The eye goes first to a tyrosine, the only aromatic residue in this patch of the target, lying on a strand with an acid beside it. Around it were two methionines, several positively charged side chains and a loop containing a glycine. The target was PhoP, the alkaline phosphatase synthesis transcriptional regulatory protein, a bacterial response regulator. Every structure and every ranking described here came from computation; nothing was tested at the bench.

Target sequence: MSMNDWKILLVDDEEEFVSTLAERLSLRGIECRVAKDGEAGLAMIDQDQPDVVVLDMFMPGLKGNEVLRRIKERHPRVQVILLTGQGATKDAMEGMRLGAVDYMIKPLSIDELTAKIGEAVKAARK

The binder was a 70-residue, three-helix miniprotein, and it served as the first reference. The model had no placement for it on the target that could be trusted.

Starting binder: SSEEEEEELIEEFLEILSGFSPEKRKKFAKRMLEDMKKEIEEGEVDEETREEYYSIYFALAAIYIASLKN

Here is the predicted structure of the unmutated complex.
């Protein structure tokens, strides 16, 4: 299955981080859409359901675990990979309980993220 | 107090583990414990605080190991 038909959404409010992440994923053949906050992300998911959402846990406004809960409730086949920070493993545990497929602690290994996205796409398409 | 914080963390971990399937416990709880240990080791805390965090970590690890027997 070709990586260029994967539907990936990045939800993160840190512009420099998310643009760098999108660029590095693009170099690996993974094209992403970007949402700047949880509300924008949910709206984009409702309009065009992705395979995988890479979701930042710590955004202003709607909390990451609330975004996750709404994604899994309304779009149960969408797979969510959580991005979290140092000292936030407890919050990642809760996200996994809520149905995230995996989590990663920033700073990210791009090779590891790419591999997790691929596994998550397979799970989303079963 | 630090005793109350310790009890809260243990209770939250028990609650999180109770929400995991046995497969999810094996796959993720060990990694999460390893991540917690790293946070303790790399944190900017004094030695007394680090010792308290290790005590919590080992209690959670014991709970995790017990959960593997089910």
């Amino acid at each position: 299955m070709s990586m260029n038909d994967w539907k990936i959404l990045l939800v993160d409010d840190e512009e420099e981080f998310v643009s760098t992440l999108a660029e590095r994923l693009s170099l690996r053949g993974i094209e992403c859409r970007v949402a700047k906050d949880g509300e924008a992300g949910l709206a984009m998911i409702d309009q065009d359901q992705p395979d995988v959402v890479v979701l930042d846990m710590f955004m202003p406004g709607l909390k990451g675990n609330e975004v996750l809960r709404r994604i899994k409730e309304r779009h149960p086949r969408v797979q969510v990979i959580l991005l979290t920070g140092q000292g936030a493993t407890k919050d990642a545990m809760e996200g996994m309980r809520l149905g995230a497929v995996d989590y990663m602690i920033k700073p990210l290994s791009i090779d590891e993220l790419t591999a997790k996205i691929g596994e998550a796409v397979k799970a989303a398409r079963k | 107090s630090s005793e109350e914080e310790e009890e809260e963390l243990i209770e939250e971990f028990l609650e999180i583990l109770s929400g995991f399937s046995p497969e999810k416990r094996k796959k993720f709880a060990k990694r999460m414990l390893e991540d917690m240990k790293k946070e303790i080791e790399e944190g900017e805390v004094d030695e007394e605080t680090r010792e308290e965090y290790y005590s919590i970590y080992f209690a959670l690890a014991a709970i995790y190991i017990a959960s593997l027997k089910n």

The tyrosine was Tyr103, its acidic neighbor Asp102. Lys90, Met93, Glu94, Met96 and Arg97 lay on a helix, Lys116 on another, and Gln86, Gly87 and Ala88 in the loop leading to Thr89.

### Variant 1: positions 20 and 39

The first variant combined Phe20→Lys, in a binder loop, with Glu39→Phe, on helix 2. With no trusted placement, neither old residue could be assigned a contact. The variant underperformed the reference in silico, and the starting binder was kept. The new side chains had no reliable contacts either, so the structure offered no explanation.

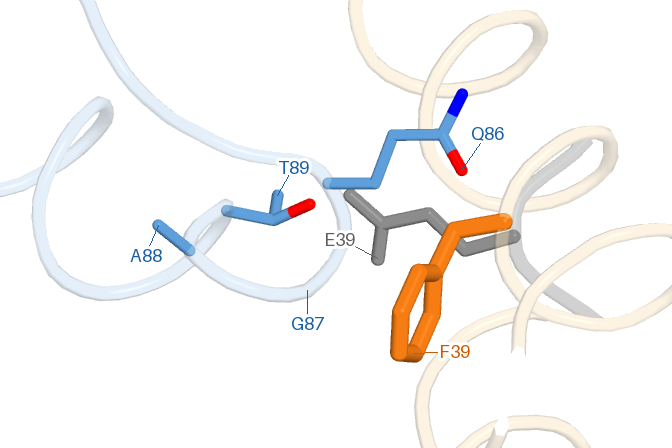
Close-up of Glu39→Phe, with the old side chain in gray, the new one in orange and target residues Gln86, Gly87, Ala88 and Thr89 in blue. Each close-up shows one of several predicted models, with close polar atoms joined by dashes; the text goes by what most predictions agree on, which may be fewer bonds.

### Variant 2: positions 13, 20 and 32

Next came Phe13→Val on helix 1, Phe20→Tyr in the loop and Met32→Lys on helix 2, again with no dependable contacts beforehand. The trio was inferior by the score, so the reference stood. Its placement was still uncertain, and the cause could not be read from contacts.

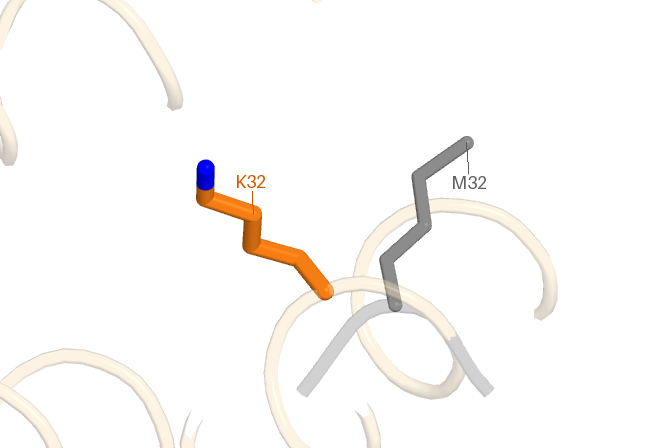
Close-up of Met32→Lys, with the old binder laid onto the new pose and no target residue close enough to be drawn.

### Variant 3: position 36

A single substitution followed on helix 2, Met36→Phe, at a position with no established contact. It was predicted to be tolerated, scoring about level with the reference, and was not carried forward. Phe36 just grazed the target's Thr89, perhaps too slight a contact to matter.

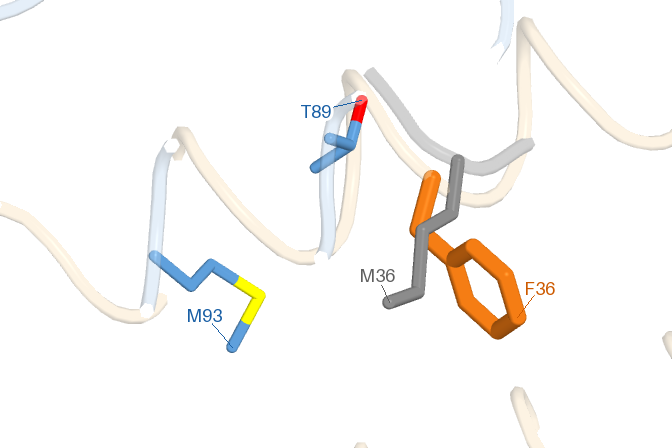
Close-up of Met36→Phe, with target residues Thr89 and Met93.

### Variant 4: position 39

Glu39→Asp, also alone, shortened an acidic side chain on helix 2 while keeping its charge. The old glutamate had no contact that could be trusted. This substitution was predicted to be advantageous and became the new reference. Asp39 now hydrogen-bonded with the side chains of Gln86 and Thr89 and with the backbone of Gly87, Ala88 and Thr89, and it rested against Gly87. The shorter acid probably suited this polar loop better.

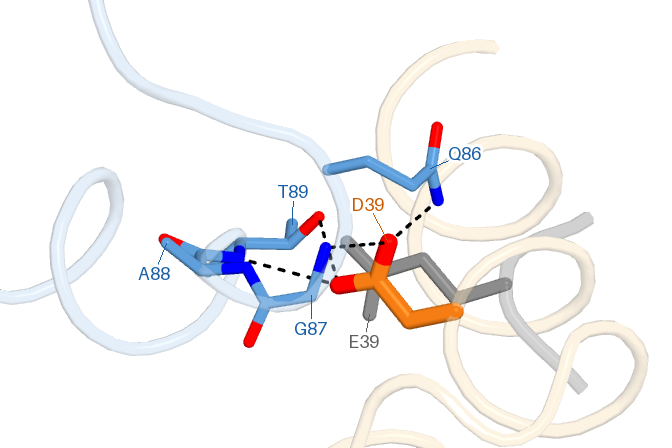
Close-up of Glu39→Asp, with target residues Gln86, Gly87, Ala88 and Thr89.

### Variant 5: positions 12, 32 and 36

Three substitutions came together: Glu12→Asp on helix 1, and Met32→Leu and Met36→Phe on helix 2. Glu12 had paired with the target's Arg97, Met32 had touched Thr89, Met93 and Tyr103, and Met36 had touched Thr89. The variant outperformed the reference in silico and replaced it. Asp12 kept the salt bridge, Leu32 kept Met93 and Tyr103, and Phe36 now reached Thr89, Lys90 and Met93. The larger aromatic side chain may have helped, but the three effects could not be separated.

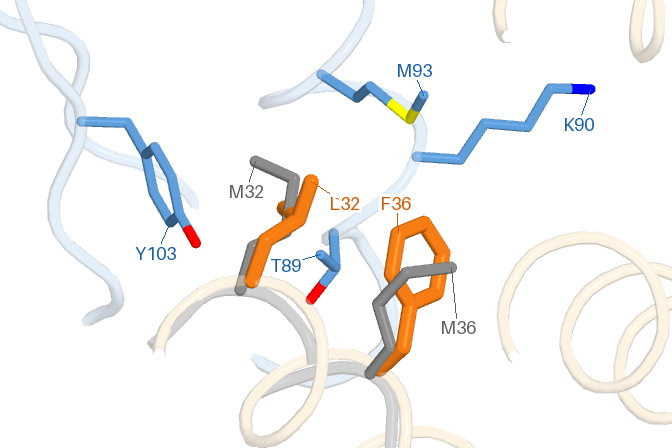
Close-up of Met32→Leu and Met36→Phe, with target residues Thr89, Lys90, Met93 and Tyr103.

### Variant 6: positions 13, 28 and 31

This variant carried Phe13→Tyr on helix 1, with Phe28→Asn and Arg31→Gln on helix 2. Phe13 had leaned on Met93, and Phe28 on Met96 and Tyr103. Arg31 had paired with Asp102 and lain against Tyr103, despite having Lys116 nearby. Predicted affinity was lower, and the reference stayed. Tyr13 lost its contact, Asn28 only skimmed Met96, and Gln31 only skimmed Tyr103. Glutamine has no charge to offer Asp102, which is one likely contributor.

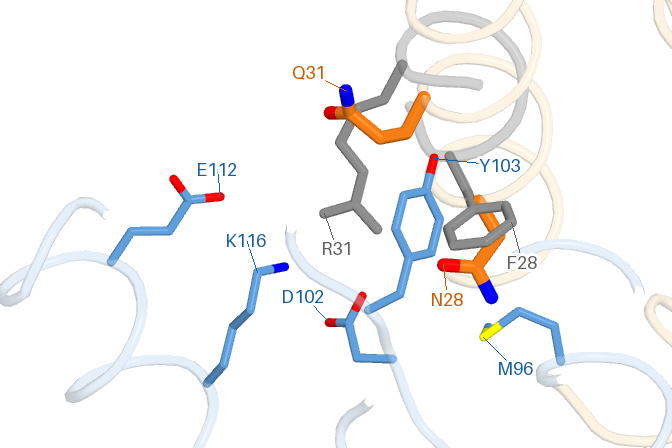
Close-up of Arg31→Gln and Phe28→Asn, with target residues Met96, Asp102, Tyr103, Glu112 and Lys116.

### Variant 7: positions 31, 35 and 36

Three helix 2 positions changed: Arg31→Lys, Asp35→Val and Phe36→Leu. Arg31 had its pairing with Asp102, and Phe36 its contacts with Thr89, Lys90 and Met93. Asp35 had hydrogen-bonded to Tyr103 while touching Thr89 and Ile105. The combination was predicted to be severely damaging and was dropped. No trustworthy placement survived, so no new contacts could be named. Valine cannot replace the hydrogen bond of Asp35, a plausible part of the loss.

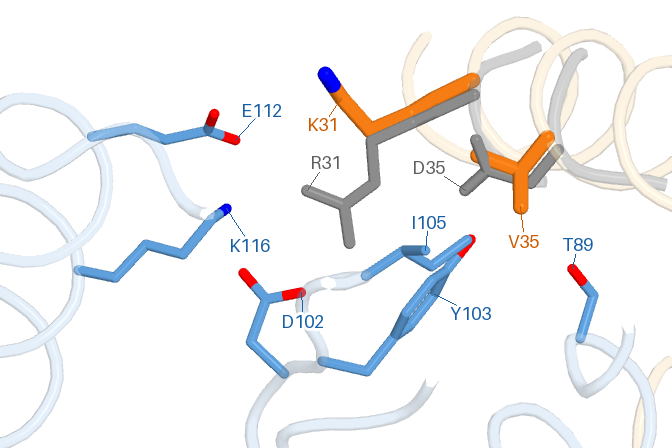
Close-up of Arg31→Lys and Asp35→Val, laid onto the earlier design's pose, with target residues Thr89, Asp102, Tyr103, Ile105, Glu112 and Lys116.

### Variant 8: positions 13 and 53

Phe13→Leu on helix 1 was joined by Tyr53→Ile on helix 3. Phe13 had touched Met93; Tyr53 had rested on Gly87 and Lys90, its side chain hydrogen-bonded to the backbone of Gly87. The pair was inferior by the score, leaving the reference unchanged. Leu13 held on to Met93, whereas Ile53 had no lasting contact. Isoleucine lacks both tyrosine's ring and its hydroxyl, which may explain that lost contact.

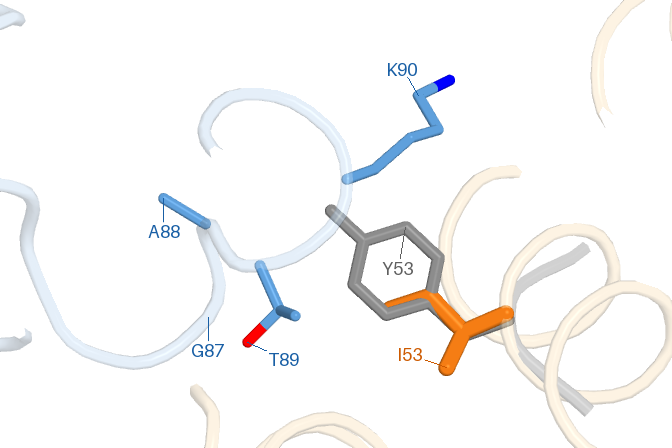
Close-up of Tyr53→Ile, with target residues Gly87, Ala88, Thr89 and Lys90.

### Variant 9: positions 9, 16 and 53

Leu9→Trp and Ile16→Val, both on helix 1, were combined with Tyr53→His on helix 3. Leu9 had touched Lys90, Met93 and Glu94, Ile16 had touched Met96 and Arg97, and Tyr53 had its Gly87 and Lys90 contacts. The variant underperformed in silico and was set aside. Trp9 lost Glu94, Val16 kept both partners, and His53 lost its footing. The whole binder also shifted on the target, possibly to make room for the bulky tryptophan.

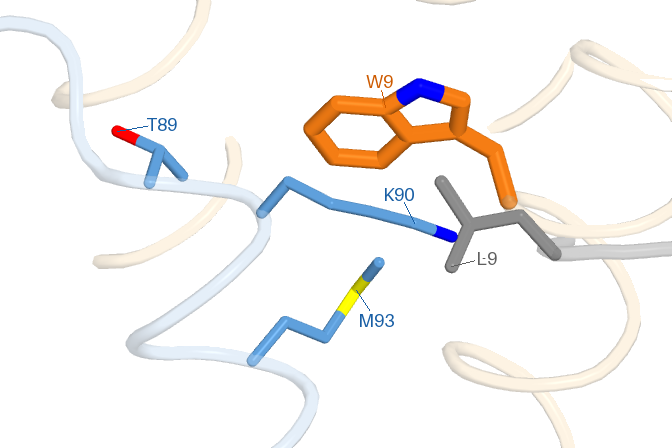
Close-up of Leu9→Trp, with the old binder laid onto the new pose and target residues Thr89, Lys90 and Met93.

### Variant 10: positions 52 and 56

Two tryptophans entered helix 3, Glu52→Trp and Ile56→Trp. Glu52 had formed a salt bridge with Lys90, and Ile56 had lain against the same lysine. The modelled interaction got weaker, so the reference remained. Trp52 still touched Lys90 but without a charge to pair with it, a likely cost. Trp56 moved to Met93, and Leu9 lost all its target contacts.

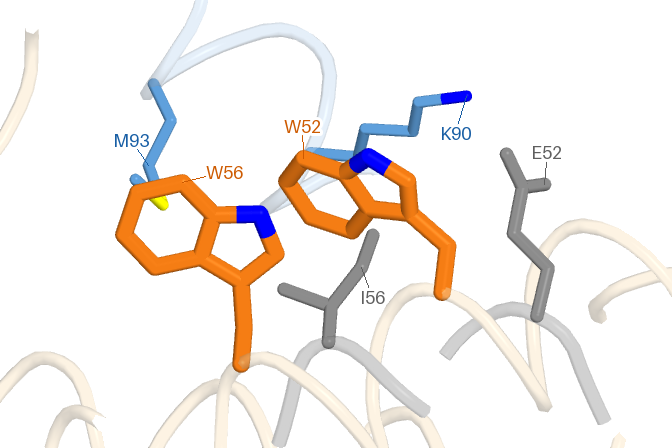
Close-up of Glu52→Trp and Ile56→Trp, with target residues Lys90 and Met93.

### Variant 11: position 61

Ala61→Lys was a lone substitution on helix 3, at a residue with no lasting contact with the target. It was predicted to be highly damaging and was not kept. The trusted placement disappeared. Direct contacts cannot explain this; the long, charged side chain may have disturbed the binder itself.

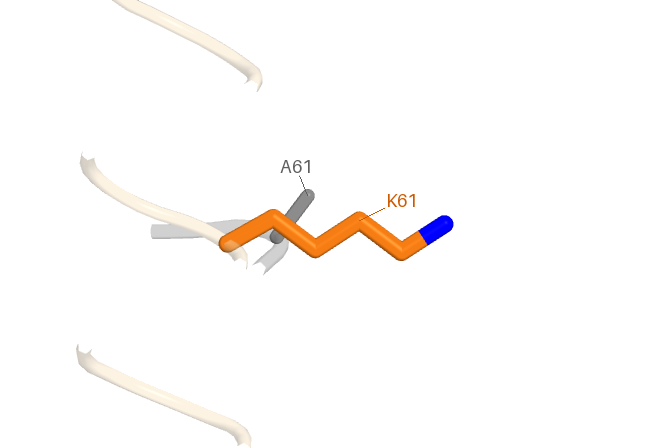
Close-up of Ala61→Lys, with no target residue close enough to be drawn.

### Variant 12: positions 53 and 60

Helix 3 changed twice, with Tyr53→Glu and Leu60→Phe. Tyr53 had held Gly87 and Lys90, and Leu60 had touched Met93. Predicted affinity was lower than the reference's, and neither substitution was retained. Both new side chains were left without steady partners on the target. Glutamate offers no aromatic ring to lie against the loop and Lys90, one possible reason.

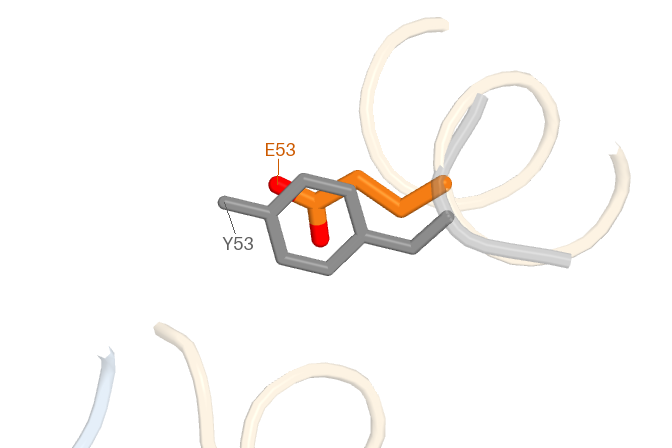
Close-up of Tyr53→Glu, with the old binder laid onto the new pose and no target residue close enough to be drawn.

### Variant 13: positions 16, 39 and 52

Here Ile16→Phe, Asp39→Thr and Glu52→Tyr fell on helices 1, 2 and 3. Ile16 had touched Met96 and Arg97, Asp39 had bonded with the Gly87–Thr89 stretch, and Glu52 had paired with Lys90. The variant was far inferior by the score, and the reference held. No reliable placement remained to show new contacts. Two negative charges had gone at once, which probably hurt, though Phe16 could also have contributed.

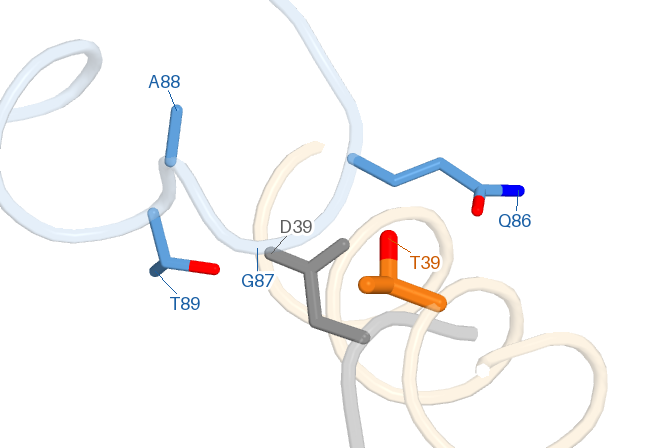
Close-up of Asp39→Thr, with target residues Gln86, Gly87, Ala88 and Thr89.

### Variant 14: position 50

Arg50→Glu reversed a charge on helix 3, where the arginine had no steady target contact. This single substitution was predicted to be damaging, and it was discarded. Glu50 made no steady contact either. Leu9 lost Glu94 and Glu52 lost its close contact with Lys90, but why a change at position 50 should cause that was not evident.

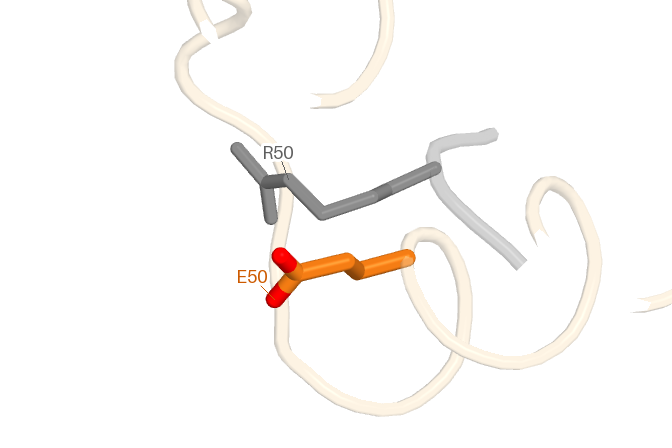
Close-up of Arg50→Glu, with no target residue close enough to be drawn.

### Variant 15: positions 12, 31 and 36

Asp12→Lys on helix 1 accompanied Arg31→Gln and Phe36→Asn on helix 2. Asp12 had paired with Arg97 and Arg31 with Asp102, while Phe36 had covered Thr89, Lys90 and Met93. The trio fell far below the reference in silico and went no further. Its placement could no longer be trusted. Lys12 would have put a positive charge where Arg97 had met a negative one, a likely penalty among three changes.

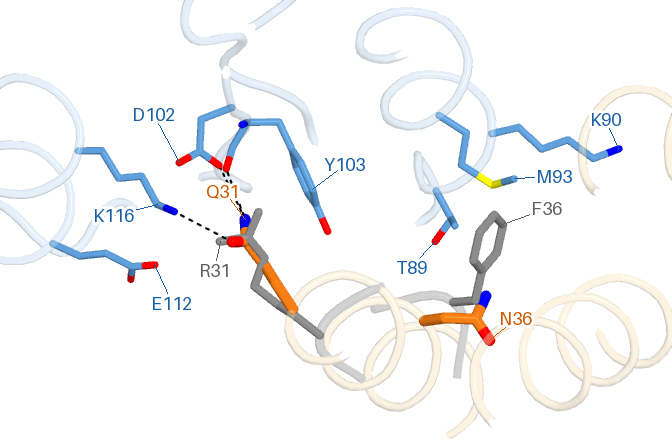
Close-up of Arg31→Gln and Phe36→Asn, with target residues Thr89, Lys90, Met93, Asp102, Tyr103, Glu112 and Lys116.

### Variant 16: position 15

Glu15→Leu, on helix 1, replaced an acid that had no lasting contact with the target. The substitution underperformed in silico, so Glu15 stayed. Leu15 only brushed Arg97, and contacts made by Leu9 and Glu52 were lost elsewhere. Losing a negative charge in the neighborhood of Arg97 may have mattered, but the contacts alone do not settle it.

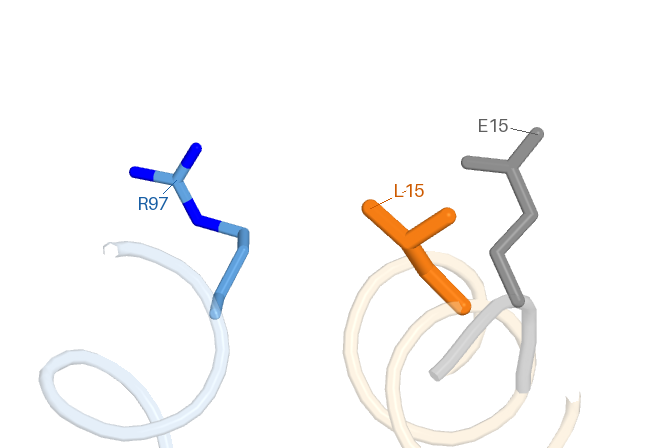
Close-up of Glu15→Leu, with target residue Arg97.

### Variant 17: positions 9 and 17

Two helix 1 side chains shrank, Leu9→Ala and Leu17→Val. Leu9 had touched Lys90, Met93 and Glu94; Leu17 had touched nothing steadily. The pair was superior by a large margin and became the reference. Ala9 made only a light contact with Met93, and Val17 made none. Elsewhere, Glu5 formed a salt bridge with Lys90, Glu15 settled against Arg97 and Ile16 reached Met93, while Phe13, Phe28 and Leu60 each lost a contact. Smaller side chains may have let helix 1 sit differently, though the gain cannot be assigned to either one.

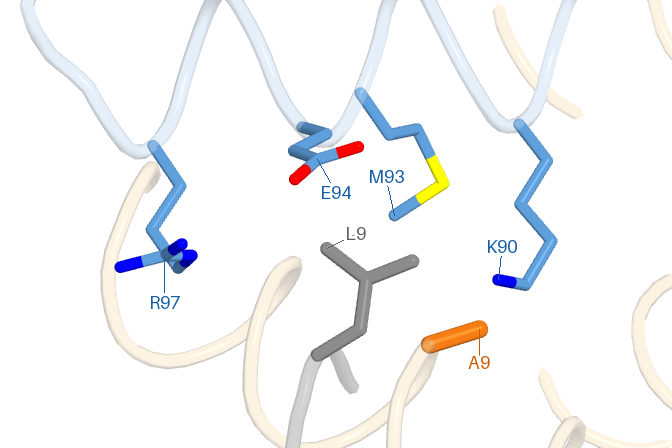
Close-up of Leu9→Ala, with target residues Lys90, Met93, Glu94 and Arg97.

### Variant 18: positions 8 and 44

Glu8→Lys on helix 1 was paired with Glu44→Leu in the loop after helix 2. Glu8 had lightly touched Lys90, and Glu44 had no steady contact. The modelled interaction got stronger, and both substitutions were carried forward. Leu44 now rested on Gln86. Lys8, however, sat near the like-charged Arg97, and Glu5 lost its salt bridge with Lys90. Phe28 regained Tyr103, and Tyr53 added a hydrogen bond to the backbone of Lys90. Leucine's nonpolar contact may have helped; the part played by Lys8 was unclear.

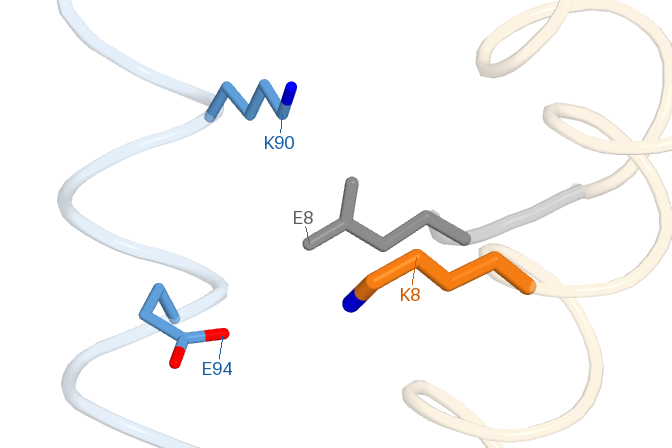
Close-up of Glu8→Lys, with target residues Lys90 and Glu94.

### Variant 19: positions 36 and 53

The variant joined Phe36→Met on helix 2 to Tyr53→Gln on helix 3. Phe36 had touched Thr89, Lys90 and Met93. Tyr53 had lain against Lys90, with side-chain hydrogen bonds to the backbone of Gly87 and Lys90. The combination was inferior by the score, and the reference was retained. Met36 kept only Thr89, and Gln53 merely grazed Lys90. Both substitutions removed an aromatic ring, a plausible shared weakness.

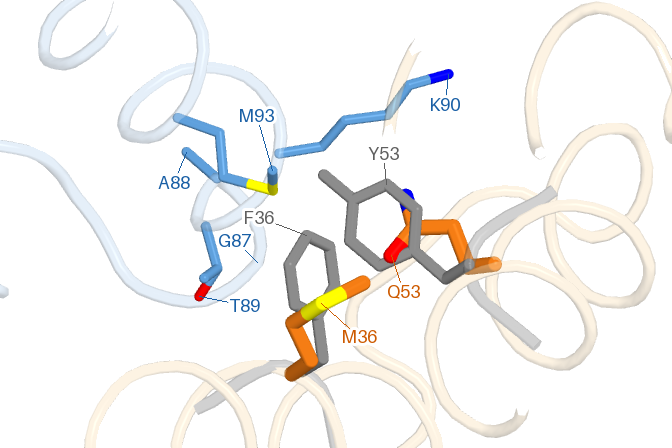
Close-up of Phe36→Met and Tyr53→Gln, with target residues Gly87, Ala88, Thr89, Lys90 and Met93.

### The final design

The best design overall was the one from variant 18, ranked far above the starting binder and with a placement the model trusted. It carried Lys8, Ala9, Asp12, Val17, Leu32, Phe36, Asp39 and Leu44.

Final binder: SSEEEEEKAIEDFLEIVSGFSPEKRKKFAKRLLEDFKKDIEEGLVDEETREEYYSIYFALAAIYIASLKN

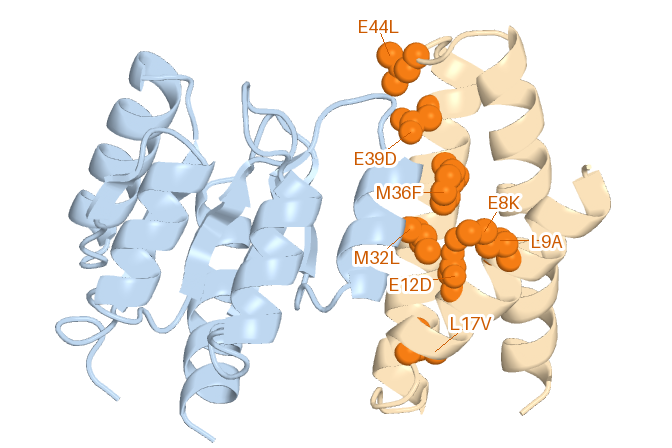
The whole final complex, with the target in pale blue, the binder in pale orange and the side chains that differ from the start as orange spheres.

### What this target wants from a binder

The predictions favored a short acid at binder position 39, facing the target's Gln86–Thr89 loop. Glu39→Asp won alone, while phenylalanine and threonine appeared only in losing combinations. Tyrosine was favored at position 53: isoleucine, histidine, glutamate and glutamine all came in losing combinations, and none offers both a large ring and a hydroxyl.

Charge mattered around the rim. The predictions favored acids at 12 and 52, facing Arg97 and Lys90, and arginine at 31, facing Asp102. Asp35 served Tyr103 and Thr89. Replacements at these four positions that lost the original charge did poorly, but always alongside other changes. So did lysine at 31, which kept it.

In the middle, Phe28, Leu32 and Phe36 covered the methionines, Tyr103 and the nearby helix. Phe36 was neutral when first tried alone, so its value may depend on its surroundings. At position 9, alanine appeared in a strongly winning pair and tryptophan in a losing trio, a hint that bulk there is best avoided.

Finally, residues away from the contacts still counted. Ala61→Lys and Arg50→Glu each lost ground alone, so the predictions favor leaving those positions as they were.